# Tuning a helical minibinder against a DUF177 protein

A methionine in a loop stands out in this site, with side chains from both binder helices gathered around it. It belongs to the target, a DUF177 domain-containing protein from Acidobacteriota, whose surface here mixes hydrophobic patches, acidic side chains and accessible backbone.

Target sequence: MFLSVKEMELRKIRFDETLAPGQIDFSGEDLEQGSPLHATGTAELMPETDTEVRVRGSYTVEMVAQCDRCLARARFPLSASFDLFYQSVADLAAEDEVEIDPGEAEIGFYVGGGLELEDILREQVLLALPMQRVCSETCKGFCPVCGKNRNETACDCKTEGTDDRWGALRNLEI

Starting binder, 71 residues: WSLEEIIINYKINIQLALELLMIIREINKLNHNHNQHHQQIMEKLKEIVKQLLKIIRYSFRKYVKEYKKKQ

This is the structural model for those sequences.
Amino acid sequence: MFLSVKEMELRKIRFDETLAPGQIDFSGEDLEQGSPLHATGTAELMPETDTEVRVRGSYTVEMVAQCDRCLARARFPLSASFDLFYQSVADLAAEDEVEIDPGEAEIGFYVGGGLELEDILREQVLLALPMQRVCSETCKGFCPVCGKNRNETACDCKTEGTDDRWGALRNLEI
Amino acid sequence: WSLEEIIINYKINIQLALELLMIIREINKLNHNHNQHHQQIMEKLKEIVKQLLKIIRYSFRKYVKEYKKKQ
Repeated sequence: MFLSVKEMELRKIRFDETLAPGQIDFSGEDLEQGSPLHATGTAELMPETDTEVRVRGSYTVEMVAQCDRCLARARFPLSASFDLFYQSVADLAAEDEVEIDPGEAEIGFYVGGGLELEDILREQVLLALPMQRVCSETCKGFCPVCGKNRNETACDCKTEGTDDRWGALRNLEI
Repeated sequence: WSLEEIIINYKINIQLALELLMIIREINKLNHNHNQHHQQIMEKLKEIVKQLLKIIRYSFRKYVKEYKKKQ
């Protein structure tokens, strides 16, 4: 959905969108969109600048990724709000101000006549996902000997006395 | 540097920062030690990527203003 600045000059844009898997490009990773993404909110021009866009709202989506411990597919429901500000590159180039306020470092940018809602939502989803993705806090993981998922199948493989192979590496300074 | 080159560089840097986040996560997929300390390190790496995004936006603003100054 294109958030047109020309439309925002006339009235606030209200969006209530359902984005099917494949509409947002999450390709190149073991990350999939496992449900429709529902996004509701508004896009409007800020009265102080005439060209700054505020995009605010919320979304819900279920993402699917491989569990870091057991390698099984796991589902990660996400529900978040966003309140974002974007400035036109053309207007940035026209500004005469000599310094940058700290809050301006968080302002995004748009080129041309507006913004793509899908690009905004992609960034928000990628930043919201946890860095460690586990199916459960109590996940038993996969067996390093036989590769079986210990949550589904008990295994008798001998791993007793085996230290974490990465422990020595974590203590190295490079 | 043309303004178009500055804009393309900005878009590439944003994309690379988001890809870095995903690469960090993929490299750590085979780590069998997922204790709370490791989780804290991984979330700190995410915060570093968020700071990188802010730096990219700050630098872009600076380069556009410097470009305009020279015009």

All structures and effects on binding are a model's plausible guesses, computed rather than measured. Each round is compared with the reference, meaning the best design so far. Changes are always in the binder, and the partners they touch, such as that methionine, Met131, are always in the target.

## Round 1: p.Tyr10Asn/p.His32Tyr

Tyr10, in the binder's first helix, rests on target Phe109, while His32, in the connecting loop, lies against Phe142. The pair is predicted to impair binding and is dropped.

Tyr32 keeps Phe142 and adds Pro144, but Asn10 finds no stable partner. Losing the aromatic contact with Phe109 is a plausible cause, though neither change is tested alone.

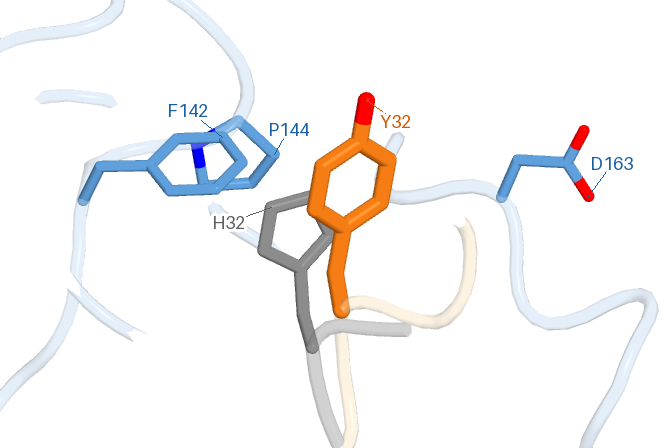
Binder p.His32Tyr, old side chain gray and new orange, with target Phe142 and Pro144 in blue. Here and below, any dashes link polar atoms that lie close in one sampled model; the text counts only contacts that most of the models share.

## Round 2: p.Arg25Tyr/p.Lys29Arg

In the first helix, Arg25 pairs with target Asp68 and touches Met131 and the like-charged Arg133. Lys29 pairs with Asp30 and hydrogen-bonds to Gln66. Predicted binding is about the same, so the reference stays.

Tyr25 hydrogen-bonds to the backbone of Leu126 and Leu129, and Arg29 preserves lysine's polar contacts. The new backbone bonds may offset the lost Asp68 salt bridge.

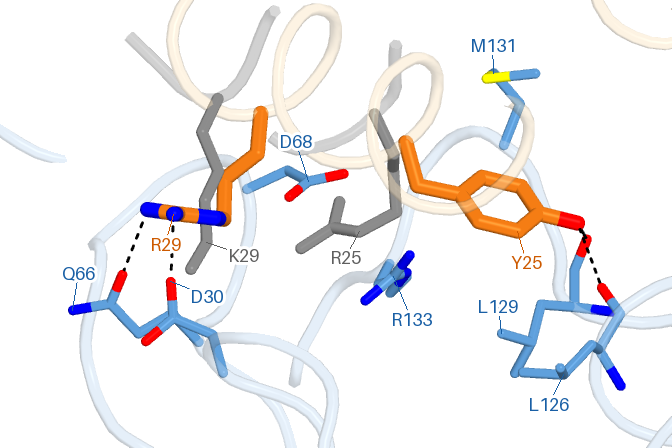
Binder p.Arg25Tyr/p.Lys29Arg with target Asp30, Gln66, Asp68, Leu126 and Leu129.

## Round 3: p.Lys46Thr/p.Lys54Met

From the second helix, Lys46 touches target Met131 and bonds to the backbone of Leu127 and Leu129, while Lys54 forms a salt bridge with Glu106. Replacing both is predicted to impair binding severely, so both lysines stay.

The binder can no longer be placed reliably, leaving no contacts to read. Presumably threonine is too short to reach that backbone, and methionine cannot replace a charge pair.

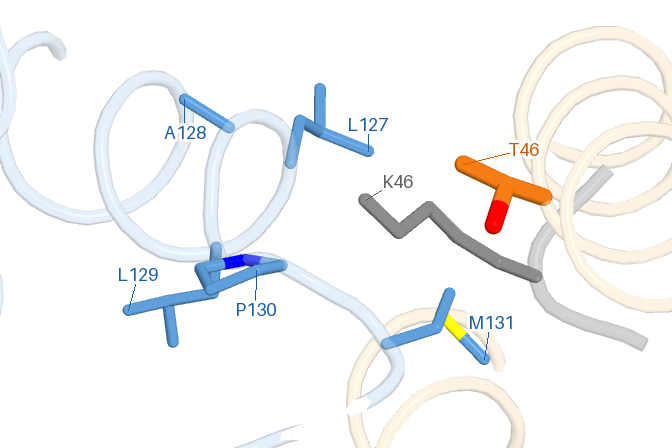
Binder p.Lys46Thr with target Leu127, Leu129 and Met131.

## Round 4: p.Ile14Lys

Ile14, in the first helix, has no consistent target contact. Lysine here is predicted to improve binding, and this design becomes the reference.

Lys14 only grazes target Glu123, which loses its salt bridge to binder Arg57. Meanwhile, binder Arg25 trades Asp68 for the backbone of Leu126 and Leu129, escaping the charge of Arg133. A positive side chain near Glu123 makes electrostatic sense, but with so faint a contact the benefit may be indirect.

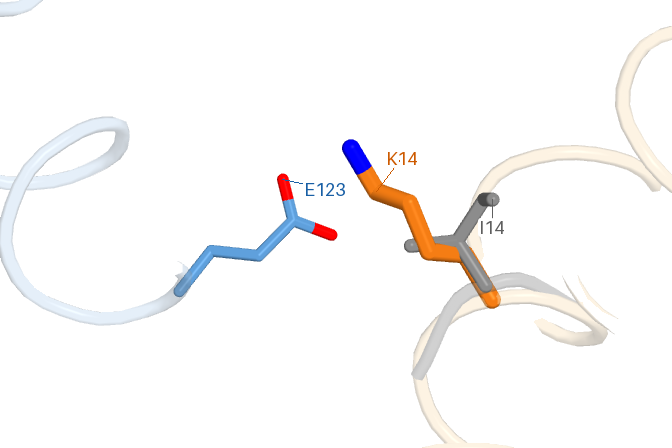
Binder p.Ile14Lys with target Glu123.

## Round 5: p.Arg57Phe

Arg57, in the second helix, now bonds to the backbone of target Ala105 and lies against Ala105 and Phe109. Phenylalanine is predicted to impair binding sharply and is discarded.

The ring touches Ile100, Ile107, Gly108 and Phe109, while binder Arg25 returns to Asp68. Hydrophobic contact apparently cannot replace arginine's hydrogen bonding and charge beside this acidic stretch.

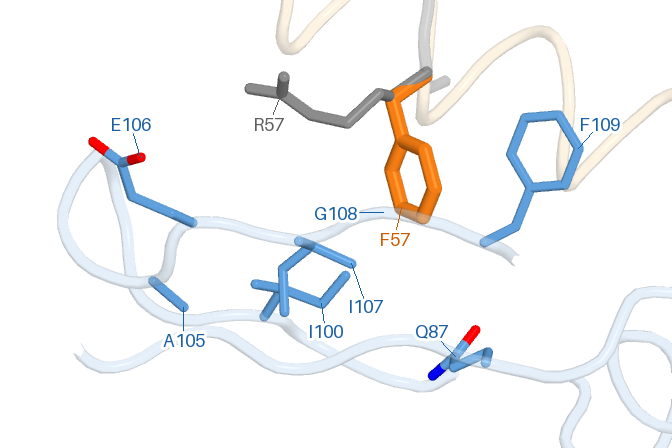
Binder p.Arg57Phe with target Ile100, Ala105, Ile107 and Phe109.

## Round 6: p.Leu3Phe/p.Leu21Phe

In the first helix, Leu3 brushes target Val89, and Leu21 sits against Leu127 and Met131. Together, the changes are predicted to impair binding greatly, and neither is kept.

Phe3 settles on Val89, Phe21 exchanges Leu127 for Leu126, and binder Arg25 loses its backbone bonds. A ring at position 21 may crowd that arginine, one helical turn away.

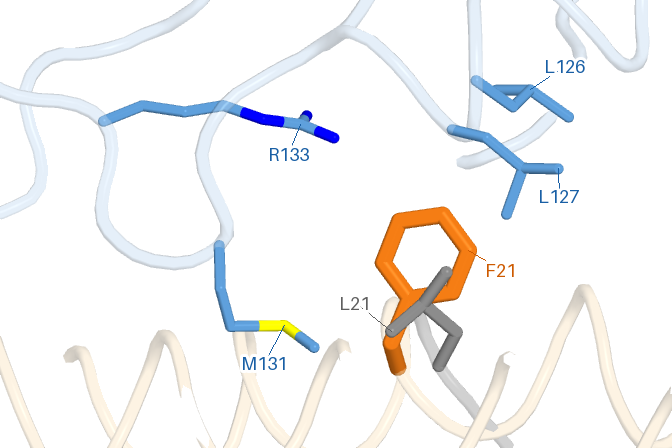
Binder p.Leu21Phe with target Leu126, Leu127 and Met131.

## Round 7: p.Lys29Tyr/p.Lys54Asn

Binder Lys29 engages target Asp30 and Gln66, close to Arg133, and Lys54 pairs with Glu106. This combination is predicted to impair binding heavily, so the reference holds.

Tyr29 lies on Gln66 and Leu71, and Asn54 on Ala105. Both salt bridges disappear, which probably explains the result, although their shares cannot be separated.

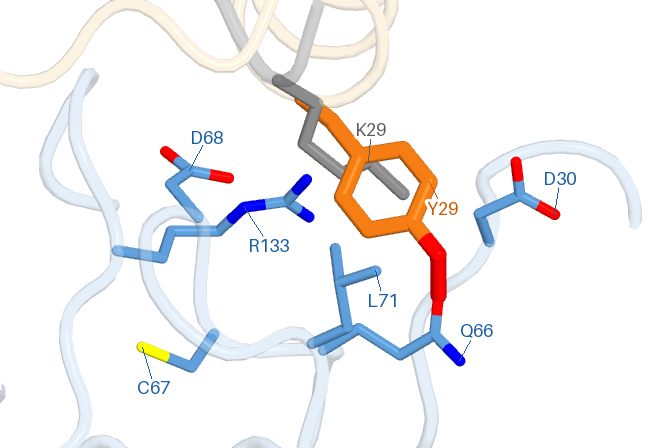
Binder p.Lys29Tyr with target Asp30, Gln66 and Leu71.

## Round 8: p.Tyr58Leu/p.Tyr63Ala

In the second helix, Tyr58 leans on target Ile100, while Tyr63 has no lasting partner. The pair is predicted to improve binding and joins Lys14 in the reference.

Leu58 meets Ala105, as does binder Lys54, and binder Lys62 reaches Ile100. Ala63 stays out of contact. A smaller residue at 58 may let the helix settle better, but an indirect contribution from Ala63 remains possible.

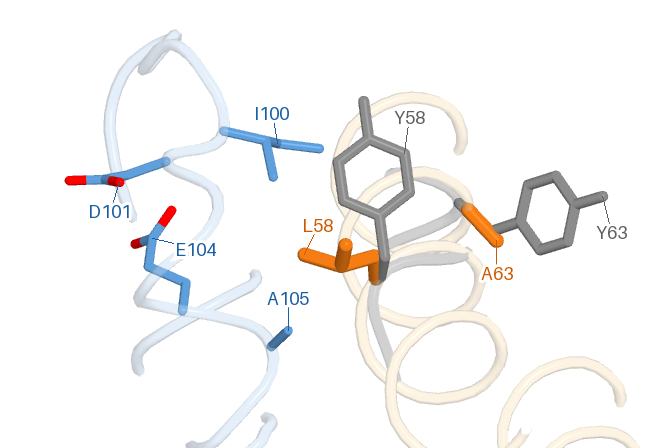
Binder p.Tyr58Leu/p.Tyr63Ala with target Ile100, Glu104 and Ala105.

## Round 9: p.Arg25Glu/p.Lys29Asp

Binder Arg25 bonds to the backbone of target Leu126, Leu129 and Pro130. Lys29 bonds to Gln66, near the positive Arg133. Reversing both charges is predicted to impair binding severely, and the reference is unchanged.

Both acids form salt bridges with Arg133. However, Glu25 cannot donate hydrogen bonds to backbone carbonyls, and Asp29 sits near the negative Asp68. Those costs seem to outweigh the new pairings.

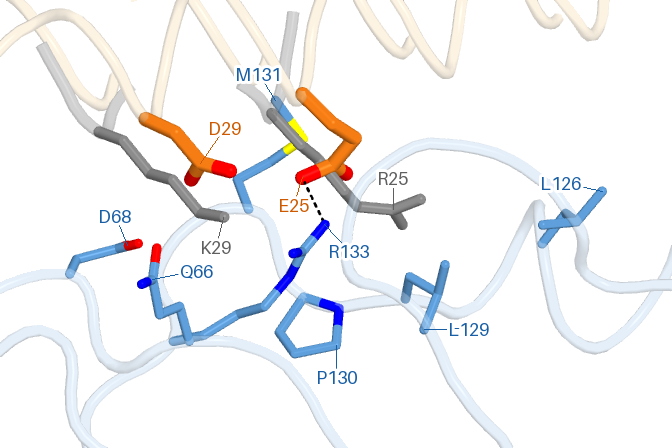
Binder p.Arg25Glu/p.Lys29Asp with target Asp68, Leu126, Leu129 and Arg133.

## Round 10: p.Lys68Phe

Near the binder's C-terminus, Lys68 touches target Ala93. The change is predicted to leave binding essentially unaltered and is not adopted.

Phe68 touches the same alanine, suggesting that this peripheral contact does not depend on charge.

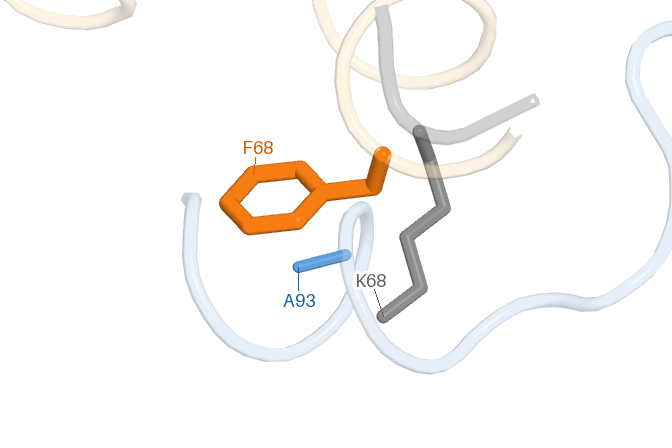
Binder p.Lys68Phe with target Ala93.

## Round 11: p.His34Pro

His34, in the binder's loop, contacts target Asp68 and hydrogen-bonds to Gln132. Proline is predicted to impair binding, so histidine stays.

Pro34 rests against the target's Arg69 and Gln132 without the hydrogen bond. That loss, or proline's restriction of the loop, could be responsible.

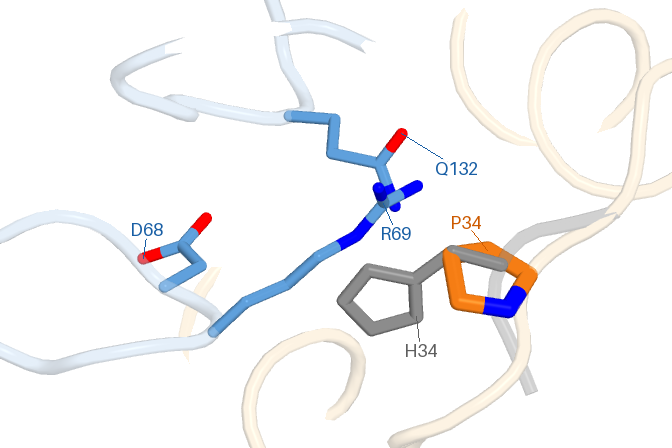
Binder p.His34Pro with target Asp68, Arg69 and Gln132.

## Round 12: p.Arg57Val

Binder Arg57 still holds the backbone of target Ala105 and lies along Phe109. Valine is predicted to impair binding by a wide margin and is set aside.

Val57 contacts Ile107 and Phe109 but makes no bond to Ala105. Large and small hydrophobic replacements fare alike, pointing to a need for arginine's charged, hydrogen-bonding tip.

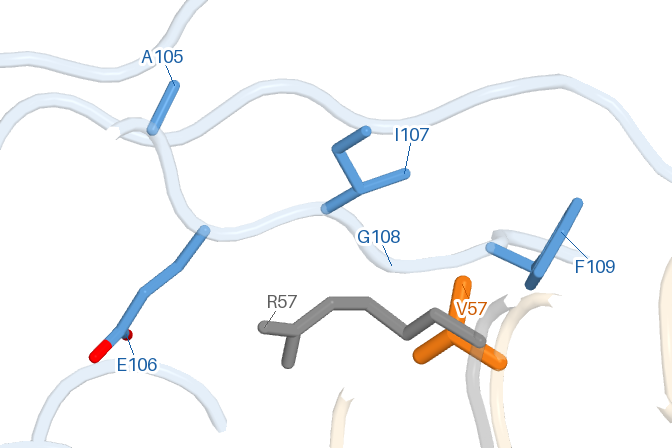
Binder p.Arg57Val with target Ala105, Ile107 and Phe109.

## Round 13: p.Ile24Val/p.Arg25Tyr

Both binder residues touch target Met131, and Arg25 also bonds to the nearby backbone. The changes are predicted to impair binding and are not carried forward.

Val24 retains Met131, but Tyr25 only skims Pro130, Met131 and Arg133. In round 2, tyrosine made backbone bonds that its reference lacked. Here it gives up existing ones, which may explain the difference, though the accompanying change differs too.

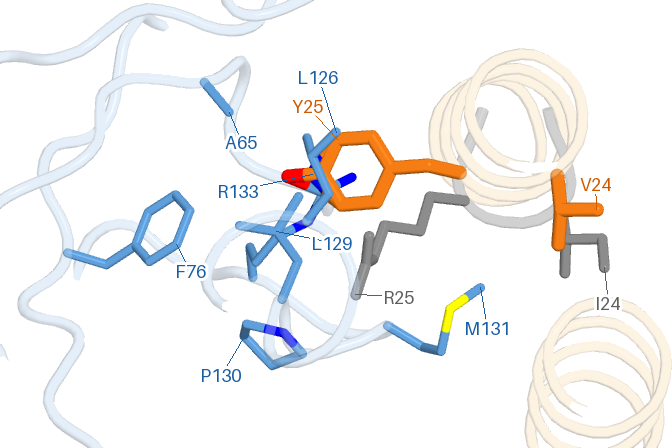
Binder p.Ile24Val/p.Arg25Tyr with target Leu129, Pro130, Met131 and Arg133.

## Round 14: p.Lys29Arg/p.Phe60His

Binder Lys29 bonds to target Gln66, while Phe60, in the second helix, covers Val89 and Phe109. The pair is predicted to impair binding drastically and is dropped.

No dependable arrangement of the complex emerges. Because Arg29 appeared tolerable in round 2, suspicion falls on placing a polar histidine against a hydrophobic patch.

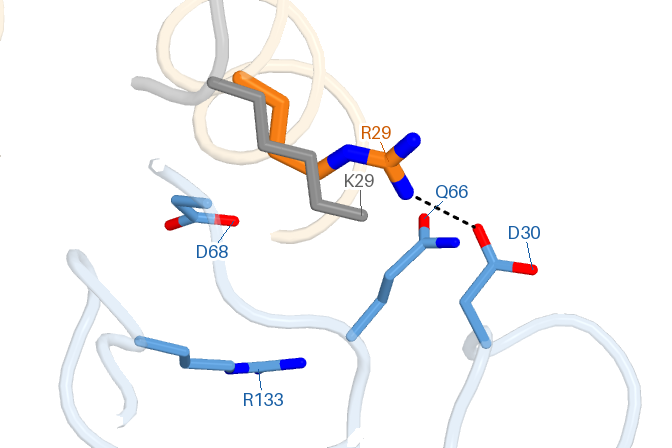
Binder p.Lys29Arg with target Asp30, Gln66, Asp68 and Arg133.

## Round 15: p.His34Pro/p.Val64Ala

The binder's His34 meets target Asp68 and Gln132, and Val64, in the second helix, fits against Leu92 and Ala93. Changing both is predicted to impair binding greatly, so neither change is kept.

The model cannot settle on how this binder sits. Proline alone costs less in round 11, suggesting that trimming valine removes useful hydrophobic contact.

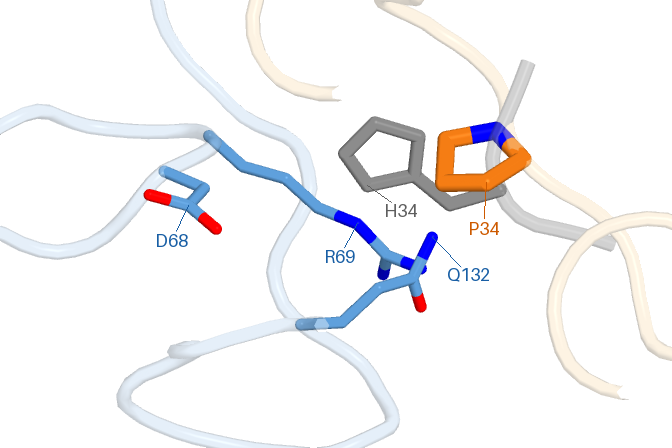
Binder p.His34Pro beside target Asp68, Arg69 and Gln132.

## Round 16: p.Leu21Tyr

Binder Leu21 nestles against target Leu127 and Met131. Tyrosine is predicted to impair binding strongly, and leucine stays.

Tyr21 keeps Met131 and bonds to the backbone of Leu126 and Leu129, yet binder Tyr10, Leu18 and Met22 lose hydrophobic contacts. As with phenylalanine in round 6, the ring may be too bulky for the first helix to sit as before.

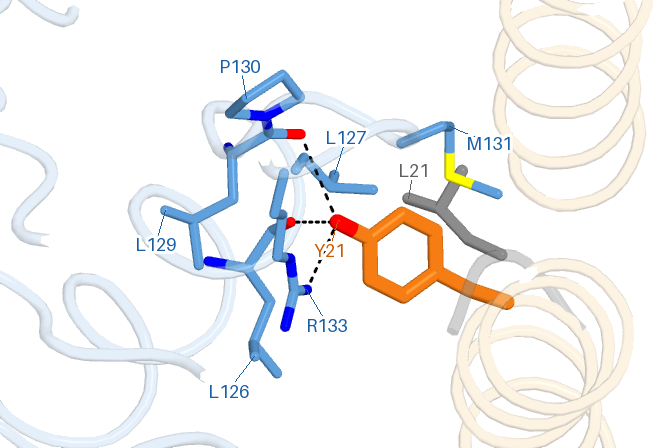
Binder p.Leu21Tyr with target Leu126, Leu127, Leu129 and Met131.

## Round 17: p.Lys69Arg

Binder Lys69, at the end of the second helix, makes no persistent target contact. Predicted binding is effectively unchanged, and the reference stands.

The arginine also finds no partner, probably because this position lies outside the interface.

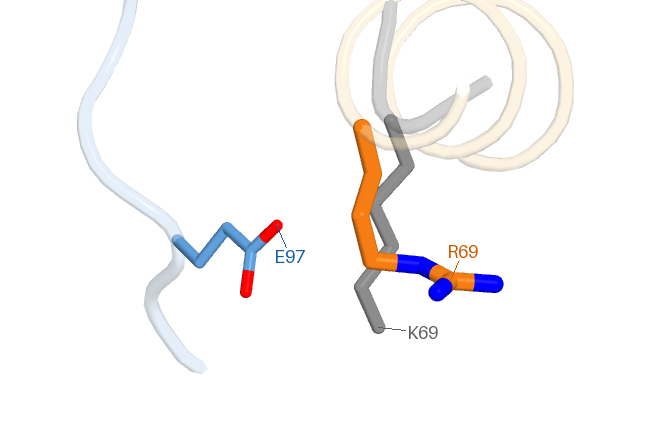
Binder p.Lys69Arg with target Glu97.

## The resulting design and what the target wants

The best design overall comes from round 8 and carries p.Ile14Lys/p.Tyr58Leu/p.Tyr63Ala. It is predicted to bind far better than the start, with a confidently modelled interface in which Lys14 forms a salt bridge with target Glu123.

Final sequence: WSLEEIIINYKINKQLALELLMIIREINKLNHNHNQHHQQIMEKLKEIVKQLLKIIRLSFRKAVKEYKKKQ

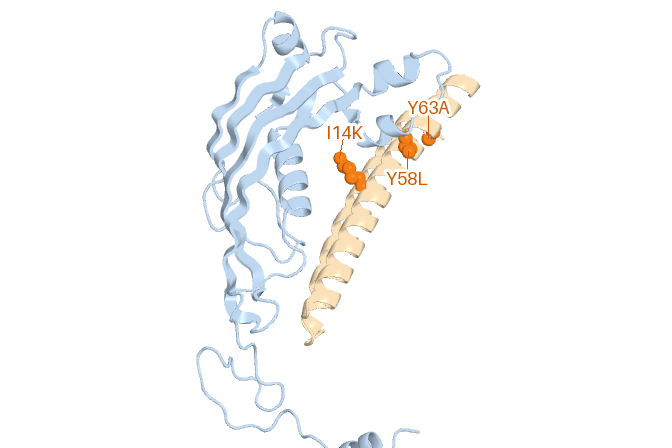
The final complex, with the target pale blue, the binder pale orange and side chains that differ from the start as orange spheres.

Around target Leu127 and Met131, the predictions favor nonaromatic hydrophobic side chains, especially binder Leu21, accompanied by Leu18, Ile24, Met42 and Leu53. On the patch formed by target Val89, Leu92 and Phe109, they favor keeping binder Tyr10, Phe60 and Val64, although that evidence comes from paired changes.

They also favor long, positive side chains. Binder Arg25, Lys46 and Arg57 donate hydrogen bonds to the target's backbone, with Arg57 the most directly tested. Lys14 and Lys54 meet target glutamates, while Lys29 and His34 bond to glutamines. The smaller Leu58 and Ala63 are favored as a pair, and binder positions 68 and 69 appear tolerant.

The predictions argue against aromatic rings at binder position 21, hydrophobic replacements at 57, proline at 34 and paired acids at 25 and 29. A new contact on this target is expected to help little if it costs the existing backbone bonds or hydrophobic fit.